Client: A phenylalanine sits on a strand of my target, a bacterial NUDIX hydrolase, facing a 63-residue minibinder.

The target reads: MLRIGETIRKDIKYLYRPGIYGLILVGKQILLTEQNGKEIQLPGGGIDKGEHYLRALIREVAEETGWKIKPERRVGFFHRYVYMPEYRKWAHKVSHIHFCRGIYPTSLPTEKGHNPILEIPERAAKLVESPGDKFFINQFFKLRSLL

The starting binder reads: MKFKSIEELDEYYEKEWQKLMSMVDKLLKSGKYNSEEARELLKQVLKLFDEYAEQEEKLAEQQ

Modelled complex:
Amino acid sequence: MLRIGETIRKDIKYLYRPGIYGLILVGKQILLTEQNGKEIQLPGGGIDKGEHYLRALIREVAEETGWKIKPERRVGFFHRYVYMPEYRKWAHKVSHIHFCRGIYPTSLPTEKGHNPILEIPERAAKLVESPGDKFFINQFFKLRSLL
Amino acid sequence: MKFKSIEELDEYYEKEWQKLMSMVDKLLKSGKYNSEEARELLKQVLKLFDEYAEQEEKLAEQQ
Repeated sequence: MLRIGETIRKDIKYLYRPGIYGLILVGKQILLTEQNGKEIQLPGGGIDKGEHYLRALIREVAEETGWKIKPERRVGFFHRYVYMPEYRKWAHKVSHIHFCRGIYPTSLPTEKGHNPILEIPERAAKLVESPGDKFFINQFFKLRSLL
Repeated sequence: MKFKSIEELDEYYEKEWQKLMSMVDKLLKSGKYNSEEARELLKQVLKLFDEYAEQEEKLAEQQ
């Protein structure tokens, strides 16, 4: 399990923030999202209170890429302990990684500034900004190589 | 309830995950591909992630 971000501070109360992100295969490529021409990442986001995590995943992928997906199974998780300037709060974010198959694009992304990207795993791992996303792309394909 | 905090949960599953990944590395180094041992190890890795998610959800519901 990978910890990303700042060192945990014992004197801080962290807001628990679960999230769900897709490791999405389209043929032999991975579906990613590029935000504002700057950050490339796995599609996904926070799970709203009372929202089933698969519903959150499907919603976020549609918003950020315009793709319809078939979720298959959970394949990892990692943690971030970060300050959220927009909320003026510290968060303990837990990012769950869920393997999916991409079906087809149904629309353009509806989330402003997002563009879908398709890349083979080796290049996708190099392009993503987050060490967590990079780690789980590599880790998942390492595990698959045993078969 | 097995865990009292997210920190306790995370520490337990970090240790268990490291054990499994050590075994994965051994299989890769020995070239044991597409074996019953490799398939069983993959099942254990995926089960660990499911168990973590279940325990995390239980702990979150009590807060």

Consultant: That is the target's Phe77. The binder's two helices lie across this sheet and a neighboring helix. All structures and effects here are computed, not measured. Each variant is compared with the template, the best design so far.

Client: Rate Asp50Asn + Tyr52Phe, in the binder's second helix: helps, hurts, or neutral?

Consultant: Hurts, by prediction. Tyr52 rests against the target's Phe77, Val94 and His96, while Asp50 grazes its Arg74. A hydroxyl and a charge go together, and the variant has no reliable placement to show which matters.

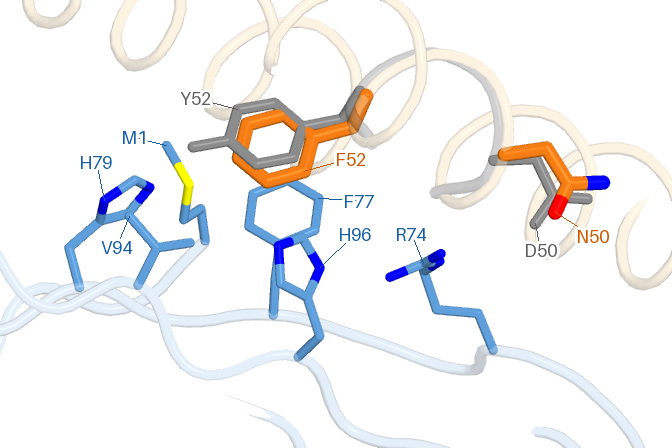
Asp50Asn + Tyr52Phe overlaid on the earlier pose near target Arg74 and Phe77, with old side chains gray, new ones orange and target residues blue. Dashes in these pictures mark polar contacts in a single prediction; the text goes by what most predictions agree on, which may be fewer bonds.

Client: If we swap in Ala38Pro + Leu42Asp, does the binder hold on any differently?

Consultant: Yes, its predicted hold is far weaker, with no dependable pose. Leu42 meets the target's Leu143 and Leu147, an unwelcoming place for a charge. Proline could also distort the second helix where Ala38 brushes the target's Leu146.

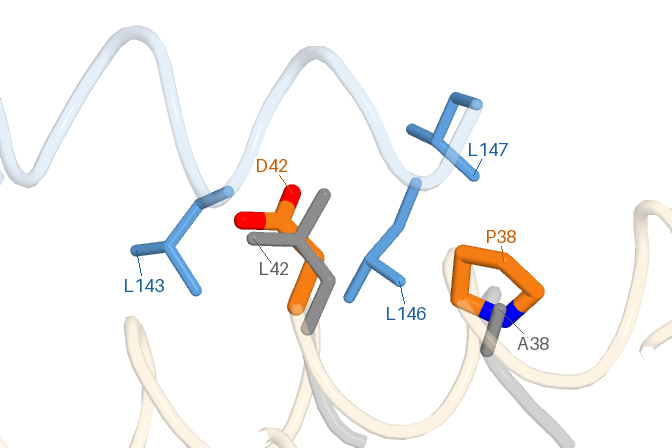
Ala38Pro + Leu42Asp overlaid on the earlier pose, by target Leu143, Leu146 and Leu147.

Client: Up, down, or flat: how does Tyr52Ala affect binding?

Consultant: Up, sharply, in the prediction. Alanine gives up the ring's packing and only skims the target's Leu2 and Phe77, while binder Ile6 moves from target His92 to Ile8, His79 and Tyr81. Perhaps the ring keeps the helices from settling. This becomes the template.

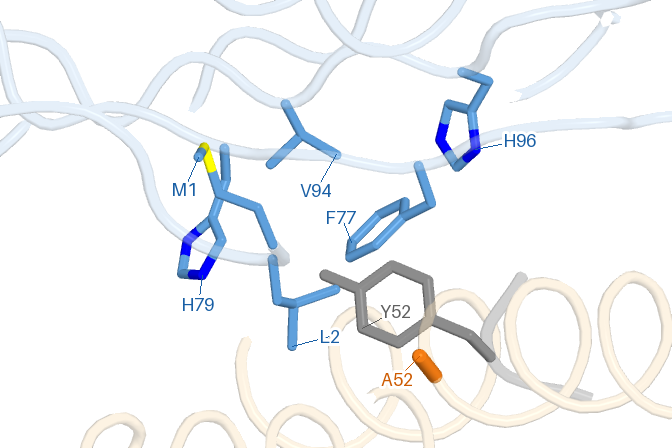
Tyr52Ala with target Leu2, Phe77, Val94 and His96.

Client: Does Asp10Tyr + Val24Ile, in the first helix, push affinity up or down?

Consultant: Down, as modelled. Asp10 has a salt bridge to the target's Arg3 and a hydrogen bond to its His79. Tyrosine trades these for packing against Met1, Phe77, His79 and His92, possibly a poor exchange. Ile24 keeps valine's target partners, Leu143 and Leu146, though neither substitution is isolated.

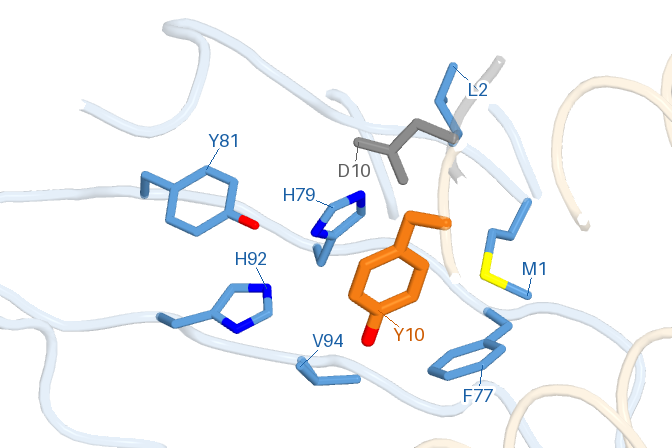
Asp10Tyr among target Met1, Phe77, His79 and His92.

Client: Would Leu9Trp + Trp17His hurt how the binder sticks?

Consultant: Yes, it's predicted to hurt badly, leaving the pose uncertain. Trp17 lies against the target's Phe135 and hydrogen-bonds to its Gln139, and histidine offers less surface. Leu9 hardly reaches the target's Leu2, but tryptophan there could crowd the first helix.

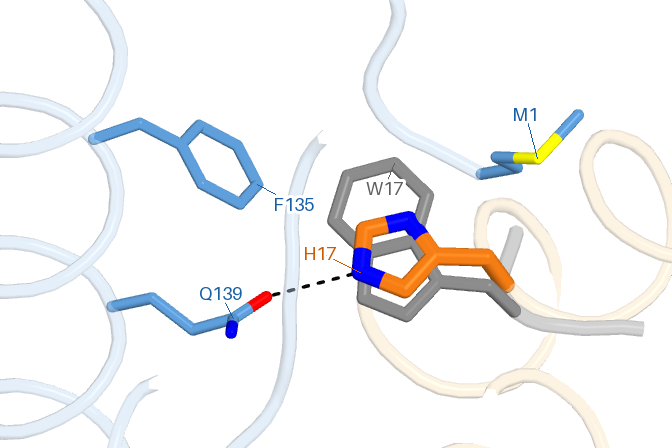
Trp17His beside target Met1, Phe135 and Gln139.

Client: How do you rate Asn34Gly, in the loop between the helices?

Consultant: The computed binding suffers greatly. Asn34 has no steady target contact in this template. Glycine gains a backbone hydrogen bond to the target's Leu146, but binder Tyr33 loses its hydrogen bond and packing there. A more flexible loop may be responsible.

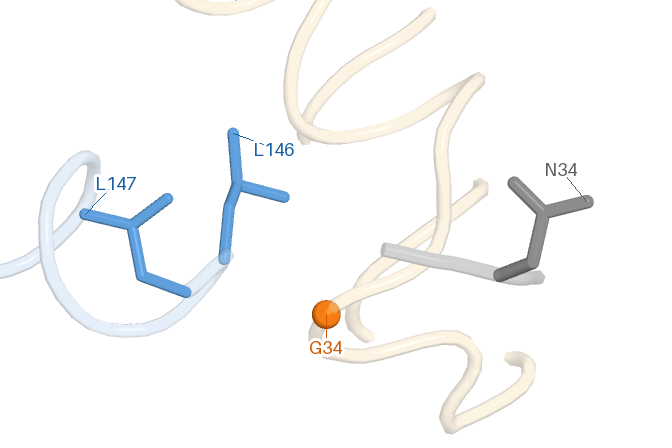
Asn34Gly near target Leu146 and Leu147, with the old binder overlaid on the new pose.

Client: Does swapping in Glu7Phe + Ala38Met change the binder's hold?

Consultant: Yes, it is expected to loosen drastically. Glu7 touches the target's Ile8, and Ala38 now sits against its Leu146. Larger hydrophobic groups sound suitable for both, yet no convincing pose emerges, so contacts cannot explain the loss.

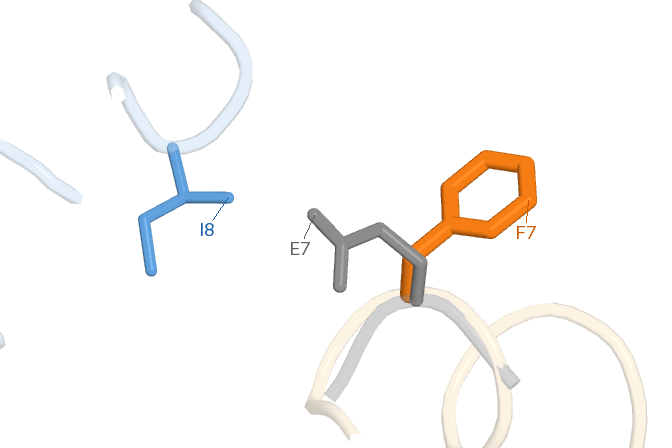
Glu7Phe overlaid on the earlier pose, next to target Ile8.

Client: Up, down, or flat for Glu7Arg + Leu28Phe?

Consultant: Far down, by prediction, without a trustworthy pose. Arginine reverses the charge beside the target's Ile8. Leu28 nestles against the target's Lys142 and Leu146, where a rigid ring may fit poorly. Either could be responsible.

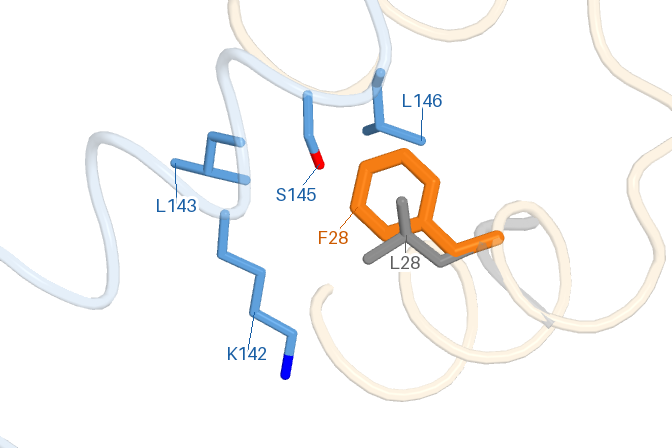
Leu28Phe overlaid on the earlier pose, by target Lys142 and Leu146.

Client: I'd welcome your opinion on which way Leu42Tyr + Phe49Pro pushes affinity.

Consultant: Steeply down in the model, and the placement is unresolved. Phe49 spans the target's Gly76, Phe77, Phe136 and Gln139. Proline removes that ring and probably kinks the helix, while tyrosine may be too bulky for Leu42's spot against target Leu143.

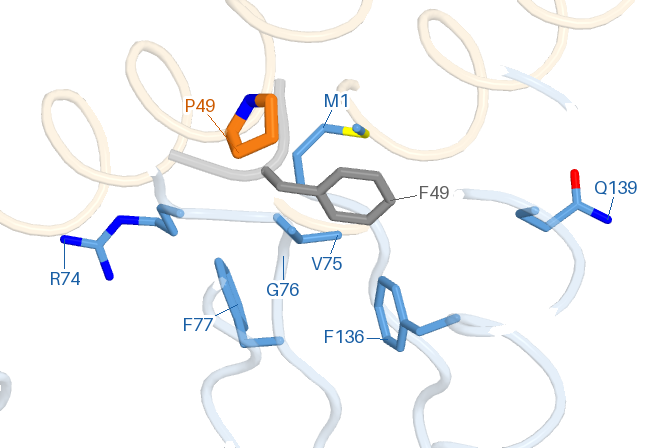
Phe49Pro with target Gly76, Phe77, Phe136 and Gln139.

Client: Would Asp50Leu + Ala52Gly hurt binding?

Consultant: Yes, severely, the prediction says, with no settled pose. In this template Asp50 forms salt bridges with the target's Arg73 and Arg74, which leucine cannot do. Glycine removes the methyl near target Phe77 and may destabilize the helix.

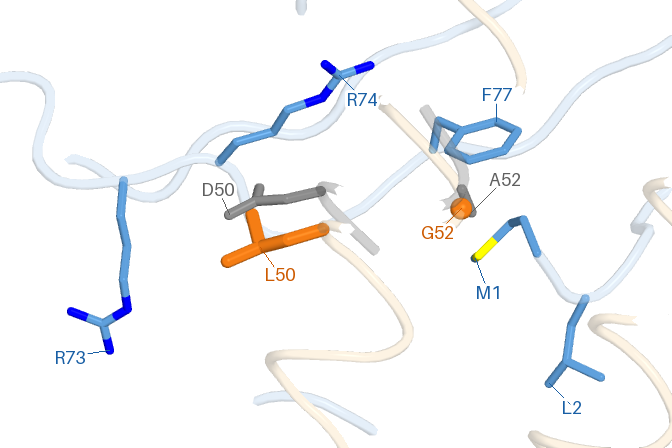
Asp50Leu + Ala52Gly near target Arg73, Arg74 and Phe77.

Client: Rate Asp10Glu: helps, hurts, or neutral?

Consultant: Hurts heavily, as computed. Glutamate keeps aspartate's bonds to the target's Arg3 and His79 and adds packing. Elsewhere, binder Glu14 and Tyr33 lose hydrogen bonds to the backbone of target Met1 and Leu146. The extra length may displace the binder, though the contacts hardly explain so large a drop.

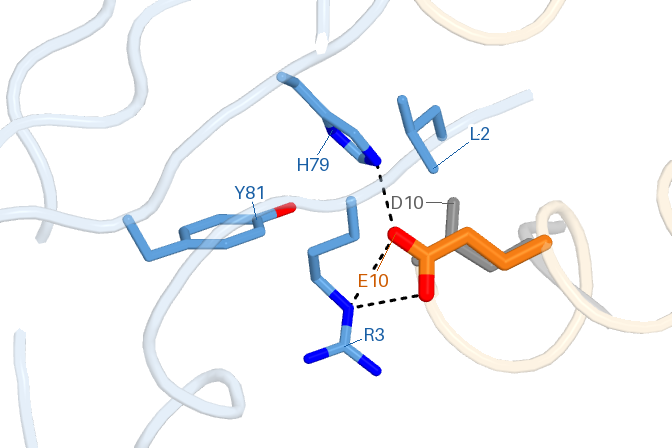
Asp10Glu with target Arg3 and His79.

Client: With Ala38Trp + Ala53Tyr swapped in, is the hold any different?

Consultant: Yes, the modelled hold is much poorer, and the pose is in doubt. These alanines face the target's Leu146 and Phe77, respectively. I infer that at least one site lacks room for a ring.

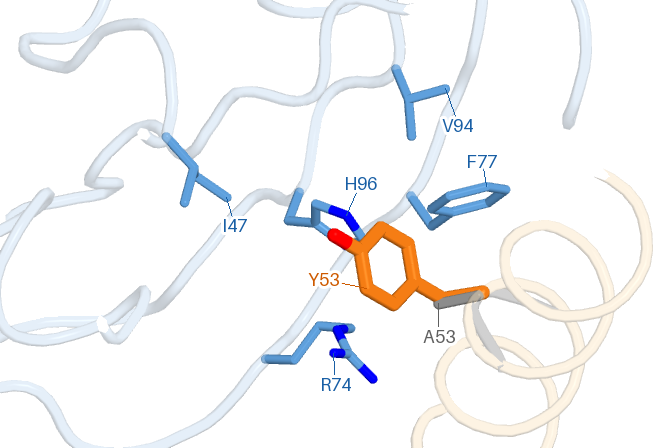
Ala53Tyr overlaid on the earlier pose, near target Arg74, Phe77 and His96.

Client: Is binding up, down, or flat with Glu56Leu + Glu61Lys, late in the second helix?

Consultant: Up, according to the prediction. Glu56 hydrogen-bonds to the target's Tyr16 and touches its Phe77. Leucine drops that bond but covers Phe77, His79 and Val94, a largely nonpolar patch that plausibly suits it better. Lys61 reaches target Tyr16, where Glu61 has no lasting contact. The credit cannot be split, and both enter the template.

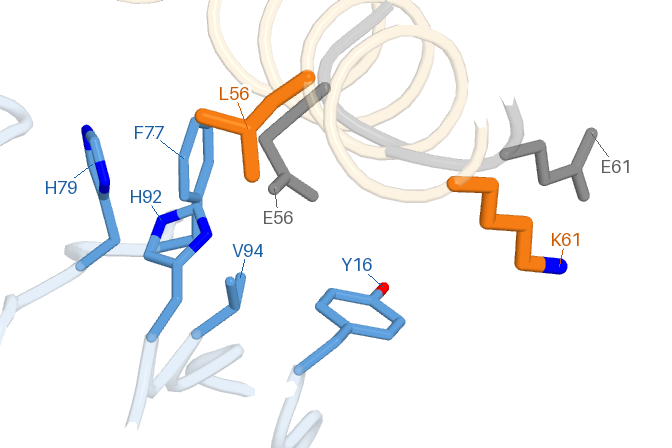
Glu56Leu + Glu61Lys with target Tyr16, Phe77, His79 and Val94.

Client: In your opinion, does Leu56Phe raise or lower affinity?

Consultant: It lowers the predicted affinity. The ring keeps leucine's partners and adds the target's His92, but binder Phe49 loses target Phe77, and binder Asp50 loses its salt bridge to Arg74. The bulk seems to disturb contacts further along the helix.

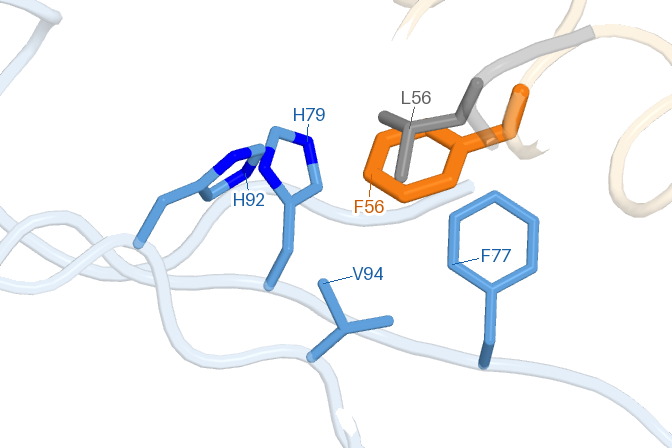
Leu56Phe against target Phe77, His79, His92 and Val94.

Client: Would Leu46Tyr hurt the binder's grip?

Consultant: No, the model suggests no real effect. Tyrosine retains leucine's contacts with the target's Arg73 and Val75 and extends to its Leu143, while binder Ala38 slips off target Leu146. There appears to be room but no reward, so leucine stays.

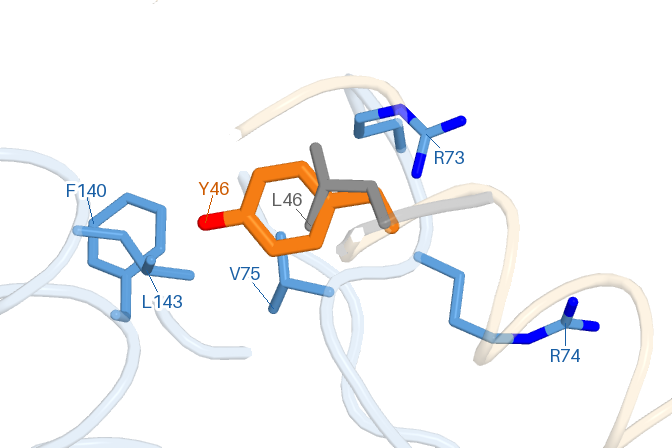
Leu46Tyr by target Arg73, Val75 and Leu143.

Client: What rating does Val45Thr + Leu46Tyr get?

Consultant: Neutral, as predicted. Threonine, shaped like valine, still meets the target's Leu143, and tyrosine makes the same contacts as it does alone. Binder Met21 loses target Lys142. The hydroxyl seems tolerated, but the template is unchanged.

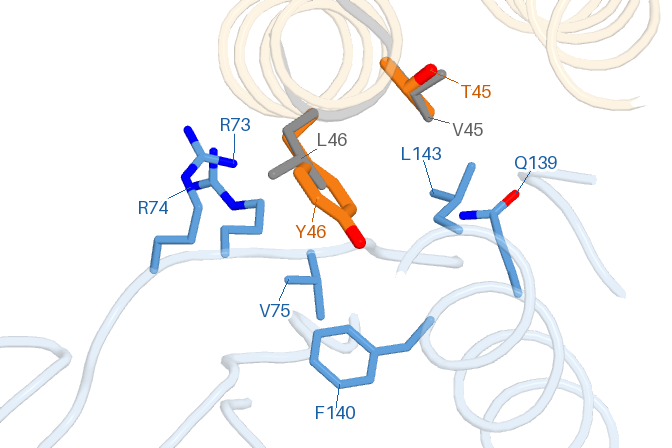
Val45Thr + Leu46Tyr near target Arg73, Val75 and Leu143.

Client: If we swap in Glu7Phe alone, does the hold change?

Consultant: Yes, the computed hold weakens greatly. The ring keeps glutamate's contact with the target's Ile8 and adds its Lys10, but the binder shifts. Binder Asp10 and Trp17 lose their hydrogen bonds to target His79 and Gln139. A local gain apparently costs the wider fit.

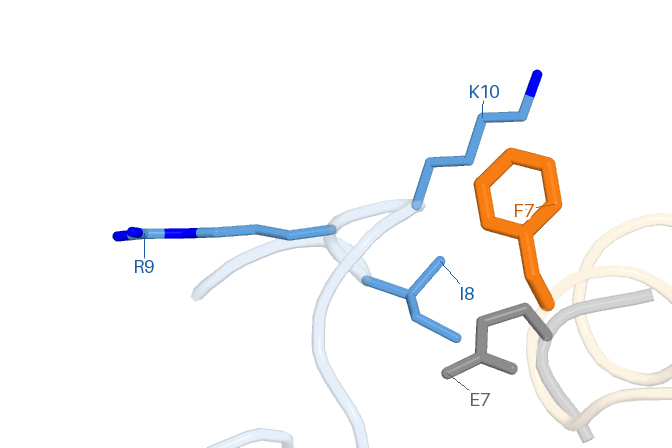
Glu7Phe by target Ile8, Arg9 and Lys10, with the old binder overlaid on the new pose.

Client: Which design comes out best overall?

Consultant: The one carrying Tyr52Ala + Glu56Leu + Glu61Lys. Its interface is modelled with confidence, and its predicted binding is far better than the starting binder's.

Its sequence reads: MKFKSIEELDEYYEKEWQKLMSMVDKLLKSGKYNSEEARELLKQVLKLFDEAAEQLEKLAKQQ

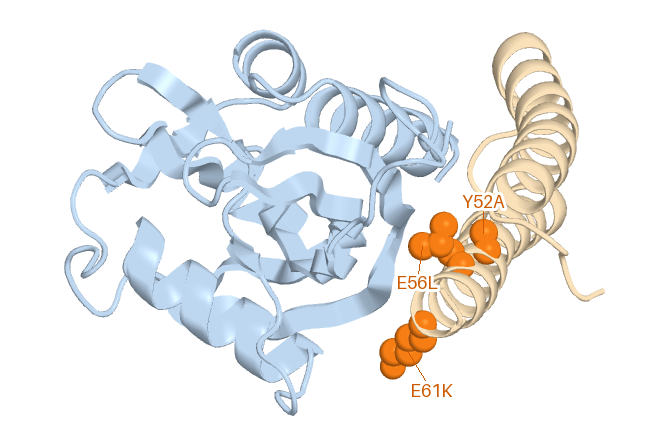
The final complex, with the target pale blue, the binder pale orange and side chains that differ from the start as orange spheres.

Client: So what does this target want from a binder?

Consultant: The predictions favor closely fitted nonpolar side chains around the target's Phe77: a ring at binder position 49, alanine at 52 and 53, and leucine at 56, accompanied by Lys61 against target Tyr16. Along the target's helix, from Phe135 to Leu146, they favor keeping binder Trp17, Met21, Val24, Leu28 and Leu42, though these are not tested singly.

The favored design also pairs acids with target bases: Asp10 with His79, Asp25 with Lys142, and Asp50 with Arg73 and Arg74. Positions 45 and 46 allow some latitude.

The predictions argue against glycine at binder position 34, a longer acid at 10, and phenylalanine at 7 or 56. Helical prolines and larger residues at 38 also fare poorly, but only in pairs. Here, touching more of the target often goes with a worse predicted fit.